The starting design is a 90-residue minibinder that lies with its three strands against small ribosomal subunit protein uS8 from Fokinia. All structures and binding effects described here come from computation, and none has been measured.

Target sequence: MSLNSIFCDSITRIRNACMVKRDFTILQYSKLLVNLLNLLKTEGYIEGFEIFEERKGVRFIKVTLKYYHSQSVIKKIGVVSRPGCKVYTGADRIPRYMDGLGTVILSTPKGLLPDREAREMKVGGEVLAVVL

Starting design: SQEEEDEKKKFVDLLELEDENGNLIVAVVYKDEQGEYGAISIRMHELPEEARRRIRALAARANRADMQGDFDEMDRLLRRIVKVYRRAEQ

Computed backbone of the complex, before any changes:
């Protein structure tokens, strides 16, 4: 399974867990997902995450979801750049999501960044996902 | 025993993974009595056809329970998957 396929599946799993108001979801481990989850935690969308292993060294991520007044903090989350249809932007064309109320997540030479920081650092990159 | 240890687990999730050769692995995720998370990896290609068929049917039901937020049913179905797997190991 390709890394982008794991990424897309994981975004779907997060969205589904939020829809049914589950306290957590489990993801397959990848370095990209750890970077995404750190970003989501820093931006206040999730409570946190933990990595755990099966005895054979296969790793998983437990994501603890965040709720405010019994409503998911994540209102919308979606993939932008897909296998076979990658989306890129220059530093001067970084898109806004929901007129700036949401967050655009970019893969840049400086790492995975929210659109706010990518604009400050004047870097562009691959537009991976959006979250509200 | 393995059966006794499995009875103490709460089964919480199921993932479909692939090994290096593209073979299906069904990972059943659990929380143990200490509150720690773990997984039981079922290498589907190593099982008899009847066990594979049963686990696939139970996994489909578990996925539907997950989408409905019926986590008690999900635990029940995942536990049945593990029992089918343990019997096939013997």
């Amino acid at each position: 399974m390709s890394l982008n396929s794991i990424f897309c599946d994981s975004i779907t799993r997060i969205r589904n867990a939020c829809m049914v108001k589950r306290d957590f979801t489990i993801l397959q481990y990848s370095k990209l997902l750890v970077n995404l989850l750190n970003l989501l935690k820093t931006e206040g969308y999730i409570e946190g995450f933990e990595i755990f292993e099966e005895r054979k060294g296969v790793r998983f991520i437990k994501v603890t979801l965040k709720y405010y007044h019994s409503q998911s903090v994540i209102k919308k989350i979606g993939v932008v750049s897909r296998p076979g249809c990658k989306v890129y932007t220059g530093a001067d064309r970084i898109p806004r999501y929901m007129d700036g109320l949401g967050t655009v997540i970019l893969s840049t030479p400086k790492g995975l960044l929210p659109d706010r920081e990518a604009r400050e650092m004047k870097v562009g990159g691959e537009v991976l996902a959006v979250v509200l | 025993s393995q059966e006794e240890e499995d009875e103490k687990k709460k089964f919480v999730d199921l993932l479909e993974l692939e090994d290096e050769n593209g073979n299906l692995i069904v990972a059943v995720v659990y929380k143990d009595e200490q509150g720690e998370y773990g997984a039981i990896s079922i290498r589907m290609h190593e099982l008899p056809e009847e066990a594979r068929r049963r686990i696939r049917a139970l996994a489909a039901r578990a996925n539907r329970a997950d989408m409905q937020g019926d986590f008690d049913e999900m635990d029940r179905l995942l536990r049945r998957i593990v029992k089918v797997y343990r019997r096939a190991e013997q």

On the binder's first strand, V12 makes a backbone hydrogen bond to target R22, and D13 forms salt bridges with target R13 and R22. Binder L15, L17, A27, V29, Y37 and A39 cover a largely hydrophobic surface that includes target I26, F52 and F60, while helical F71 rests against target R22.

Each mutant is compared with the parent sequence, the best design up to that point. Residues belong to the binder unless marked as the target's.

## Mutant 1

L17 lies against target Q28 and F60. What does L17T do?

Prediction: The substitution is expected to help, and it enters the parent sequence. T17 keeps only the contact with target Q28, whose amide may prefer a small polar neighbor.

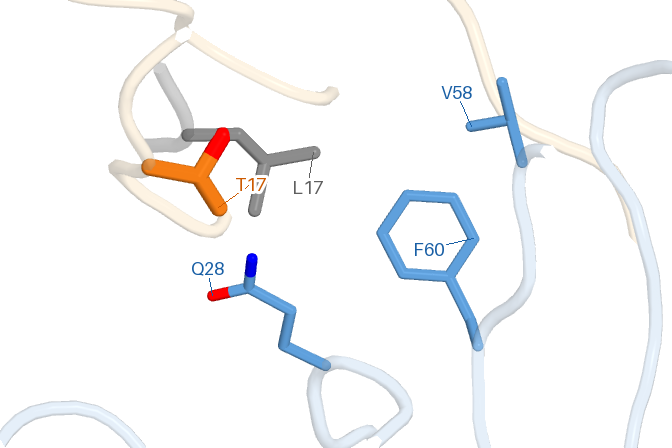
L17T near target Q28, V58 and F60, with the old side chain gray, the new one orange and target residues blue. Throughout, dashed lines are the polar contacts of just the one model drawn; some don't hold up in repeat predictions, and the text doesn't count them.

## Mutant 2

D13 pairs with target R13 and R22, I40 grazes target E54, and S41 hydrogen-bonds to it. How does D13W with I40N and S41K fare?

Prediction: The combination is computed to be very unfavorable. No reliable binding arrangement emerges. Losing the salt bridges is a plausible cause, though the other substitutions may contribute.

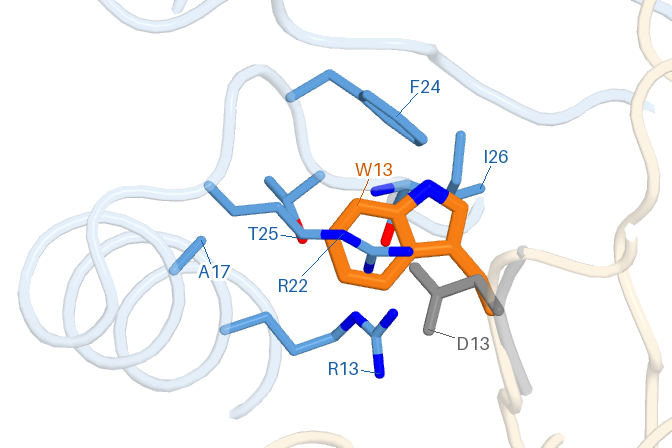
D13W overlaid on the earlier design's pose, near target R13, R22 and I26.

## Mutant 3

A39 touches target E54 and F60, close to the hydrogen bonds from S41 to target E54. What follows from A39V and S41Q?

Prediction: Together they are predicted to weaken binding greatly. Q41 loses those bonds, and V39 reaches target F52 while V29 loses it. The branched valine may crowd the sheet.

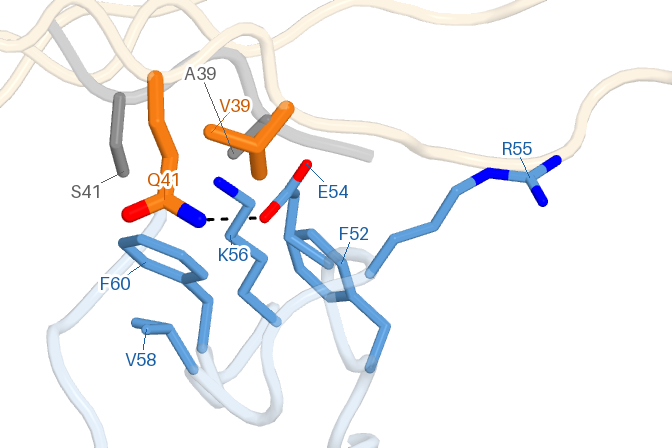
A39V and S41Q near target F52, E54 and F60.

## Mutant 4

Q34 has no lasting target contact, while Y37 sits against target F52 and K62. What do Q34N and Y37W change?

Prediction: The pair is predicted to be tolerated, without benefit, and is not kept. W37 additionally reaches target F24 and I26, so broader contact need not mean a better design.

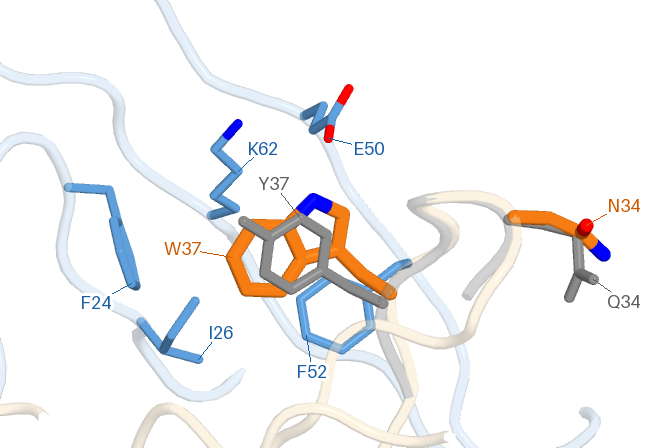
Y37W and Q34N, with target F24, I26, F52 and K62.

## Mutant 5

S41 hydrogen-bonds to target E54, and D66 only brushes target V20 and R22. What happens with S41Q and D66Y?

Prediction: This mutant is predicted to strengthen binding greatly and becomes the parent sequence. Y66 settles against target N16, V20 and R22, and Q41 meets target F60, although D13 loses its bridge to target R22. An aromatic ring suits the valine and the arginine's long stem. Since S41Q also appeared in unfavorable mutant 3, tyrosine is the likelier contributor, but it is never tested alone.

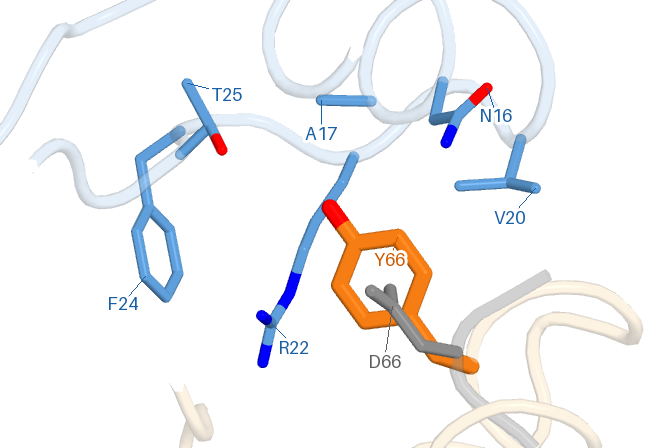
D66Y near target N16, V20 and R22.

## Mutant 6

D13 still pairs with target R13, and M67 touches target N16. What is the effect of D13L and M67Y?

Prediction: They are expected to hurt badly, leaving no dependable model of the complex. Leucine cannot replace the salt bridge, which again suggests that the acid matters, though the bulkier Y67 could share the blame.

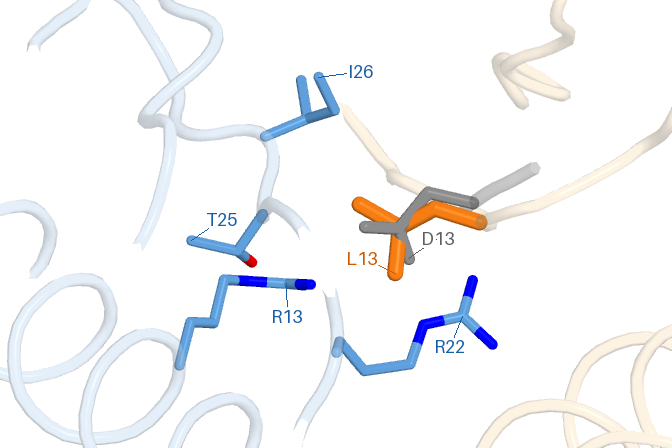
D13L near target R13, R22 and I26.

## Mutant 7

Y37 contacts target F52 and K62, and F71 leans on target R22. How do Y37M and F71R compare?

Prediction: The pair is predicted to be highly damaging. M37 keeps the same partners, but R71 brings positive charge near target R22, and K31 now approaches target K62. Repulsion and the loss of aromatic packing are likely costs.

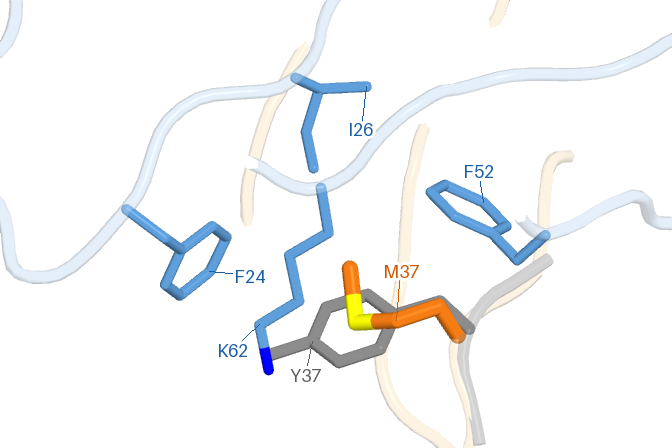
Y37M near target F52 and K62.

## Mutant 8

E18 hydrogen-bonds to the backbone of target M1, and A27 touches target F60. What comes of E18S and A27M?

Prediction: Binding is predicted to weaken sharply. S18 hardly reaches target M1, M27 finds no new partner, and V29 leaves target F52. Serine is probably too short to preserve the hydrogen bond, though neither substitution is isolated.

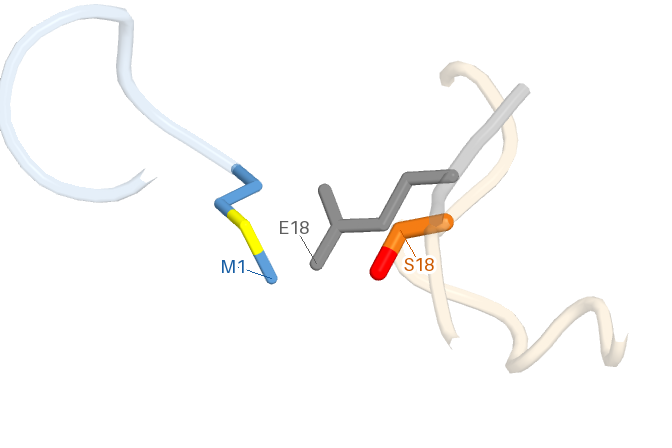
E18S beside target M1.

## Mutant 9

E16 skims target M1 and Q28, while F71 covers target R22. What do E16N and F71N do?

Prediction: The result is computed to be strongly unfavorable. N71 hydrogen-bonds to target R22, but T17 loses a hydrogen bond to target Q28 and V29 loses target F52. Alongside mutant 7, this suggests that a polar contact is a poor trade for the ring at 71.

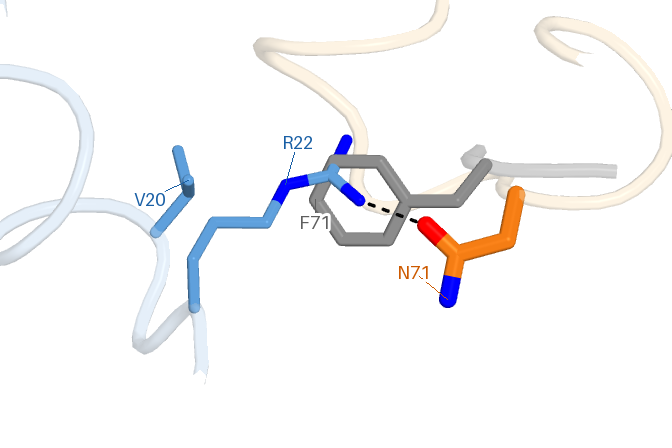
F71N near target V20 and R22.

## Mutant 10

E16 has only glancing contacts, and A27 meets target F60. How does the design respond to E16F and A27F?

Prediction: These are expected to make little difference, and the parent sequence stands. F16 remains peripheral, while F27 spreads across target E54, V58 and F60. Position 27 apparently has room for a ring.

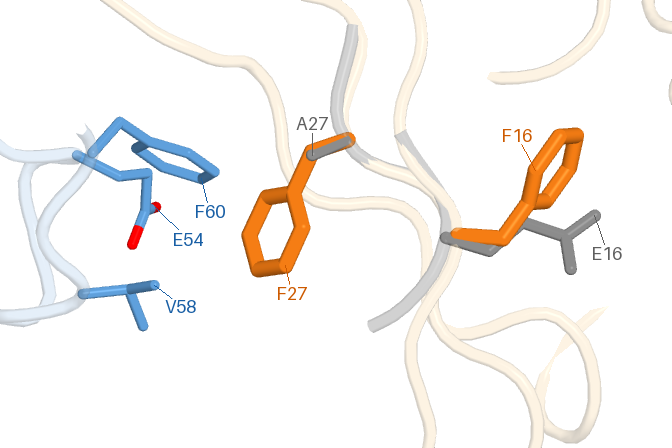
A27F and E16F, with target E54, V58 and F60.

## Mutant 11

Q41 rests on target F60, and R43 has no persistent partner. What about Q41V with R43N?

Prediction: The pair is computed to be roughly neutral and is left behind. V41 contacts target E54 instead, and E18 loses its hydrogen bond to target M1. Neither glutamine at 41 nor that bond appears indispensable.

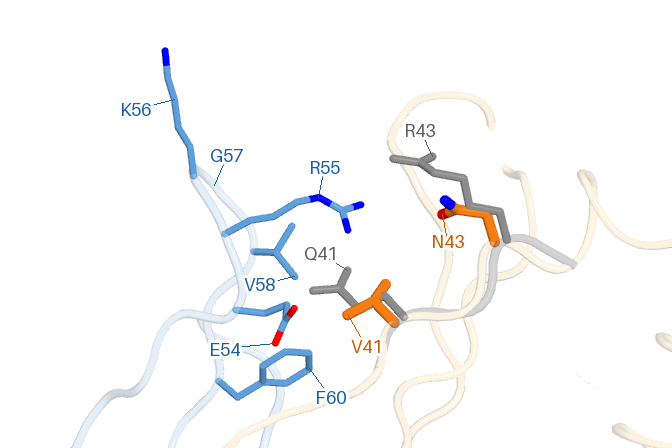
Q41V and R43N near target E54, R55 and F60.

## Mutant 12

Y37 remains against target F52 and K62. What does Y37W do alone in this parent sequence?

Prediction: It is predicted to weaken binding. W37 again adds target F24 and I26, but V29 loses target F52. The larger ring may displace its neighbor here, a cost not seen with the earlier parent sequence and Q34N.

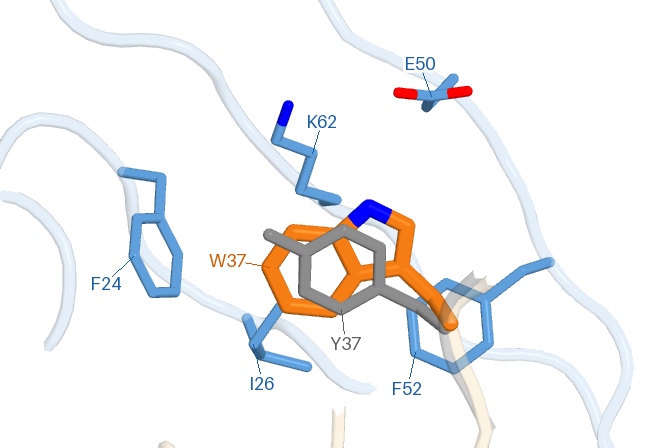
Y37W among target F24, I26, F52 and K62.

## Mutant 13

V12 touches target F24, L15 meets target R13, I26 and L27, and T17 hydrogen-bonds to target Q28. What results from V12I, L15I and T17S?

Prediction: Together they are expected to hurt considerably. I12 keeps its contacts and I15 gains target Q28 and F60, but S17 loses the hydrogen bond. The contacts do not fully explain so large a setback.

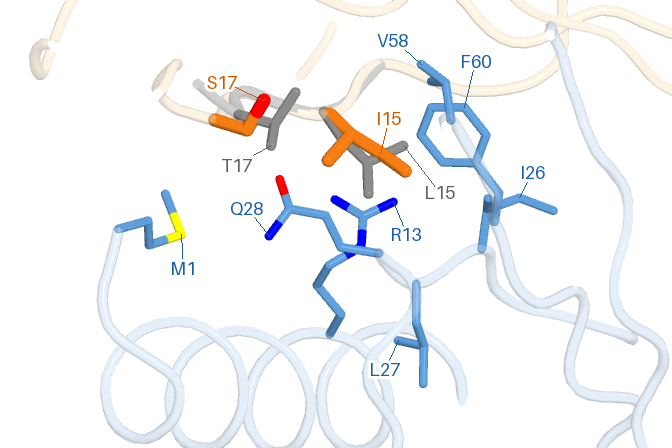
L15I and T17S near target I26, L27, Q28 and F60.

## Mutant 14

Q2, in the first helix, makes no steady contact with the target. How does Q2E fare?

Prediction: Binding is predicted to be essentially unchanged, and Q2 stays. E2 likewise has no partner, probably sitting too far away for its charge to matter.

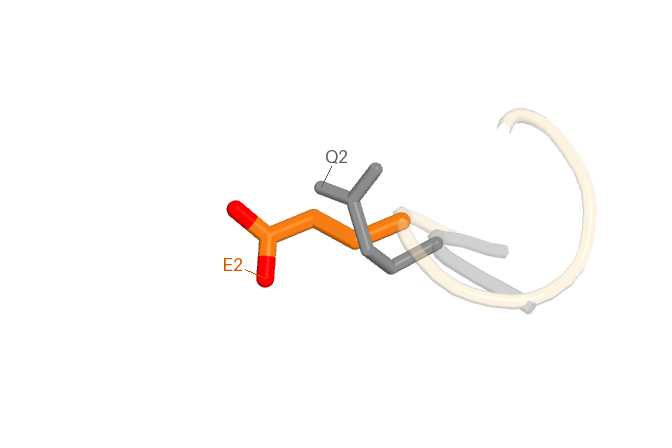
Q2E, with no target residue close enough to show.

## Mutant 15

A27 touches target F60, G38 grazes target F52, and K83 has no stable target contact. What do A27N, G38R and K83R bring?

Prediction: The set is predicted to be advantageous and is carried forward. N27 stays against target F60, and neither arginine gains a firm contact. Elsewhere, Q41 hydrogen-bonds to target R55 and meets target V58, while L15 trades target R13 and I26 for target Q28, and T17 loses its hydrogen bond. The benefit may come from a small shift of the sheet.

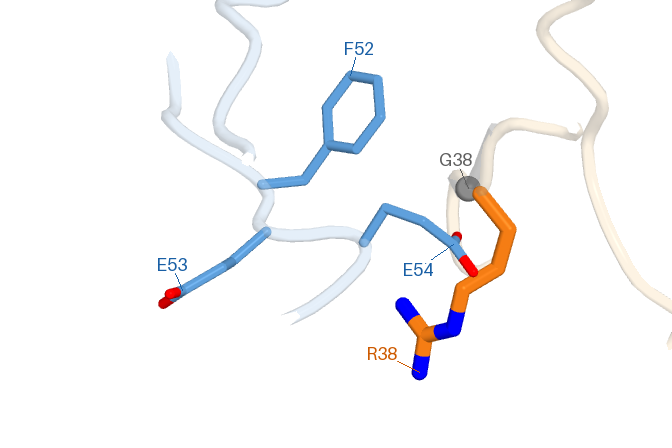
G38R near target F52, E53 and E54.

## Mutant 16

R38 lightly brushes target F52 and E54. What happens when R38G restores glycine?

Prediction: The reversal is computed to be about neutral, so R38 remains. G38 has the same faint contacts. The previous gain therefore probably owes more to A27N, K83R or both.

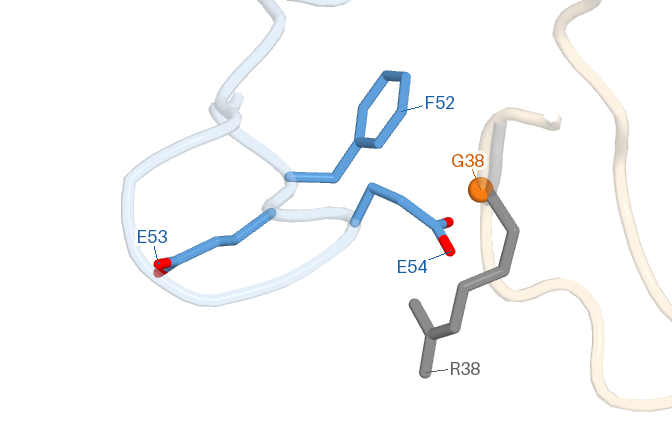
R38G near target F52, E53 and E54.

## Mutant 17

D13 pairs with target R13, E16 lies at the interface's edge, and Y37 meets target F52 and K62. What is the effect of D13K, E16K and Y37R?

Prediction: This set is predicted to be severely damaging, and no trustworthy placement is found. Positive side chains facing target R13 and K62 would probably be repelled.

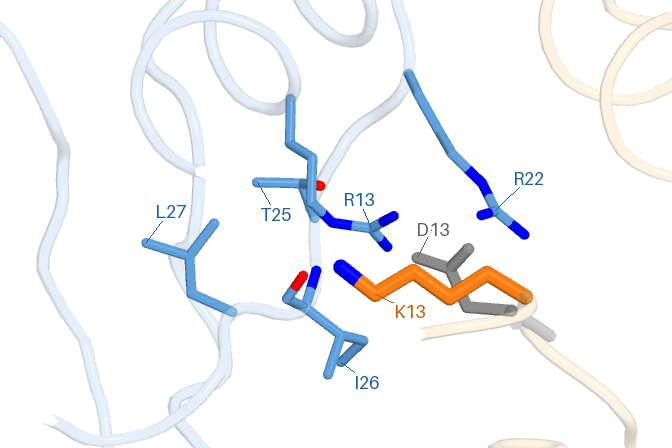
D13K superimposed on the earlier design's pose, near target R13, R22 and I26.

## What this target wants

The best design is mutant 15, which carries L17T, A27N, G38R, S41Q, D66Y and K83R. It is predicted to bind far better than the start, with a confidently modelled interface.

Final sequence: SQEEEDEKKKFVDLLETEDENGNLIVNVVYKDEQGEYRAIQIRMHELPEEARRRIRALAARANRAYMQGDFDEMDRLLRRIVRVYRRAEQ

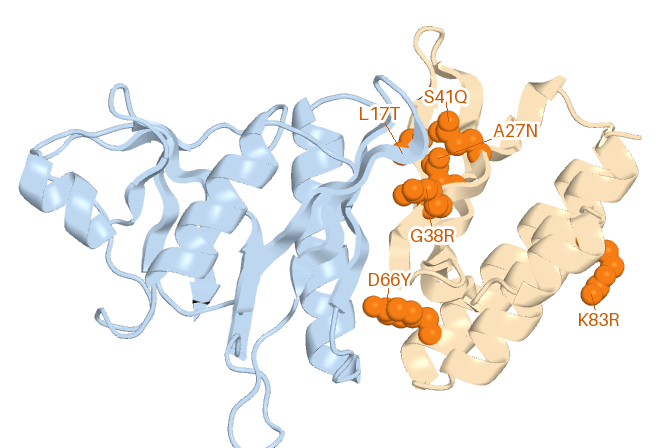
The final complex, with the target pale blue, the binder pale orange and side chains that differ from the start as orange spheres.

The predictions favor a first strand held by backbone hydrogen bonds from V12 and L14 to target R22 and R13, with an acid at 13 facing target R13. Threonine is preferred to leucine at 17, beside target Q28. Nonpolar L15, V29 and A39 cover the surface around target I26, L27 and F60, and tyrosine at 37 suits target F52 and K62. From the helices, aromatic Y66 and F71 lie against target V20 and R22, supported by M67. Positions 2, 27, 38 and 41 accept more than one kind of side chain.

The predictions argue against tryptophan at 37 in the later design. With less certainty, because these substitutions came in groups, they also disfavor removing the acid at 13 or the ring at 71, enlarging A39, shortening E18, and placing positive charge opposite target R13, R22 or K62.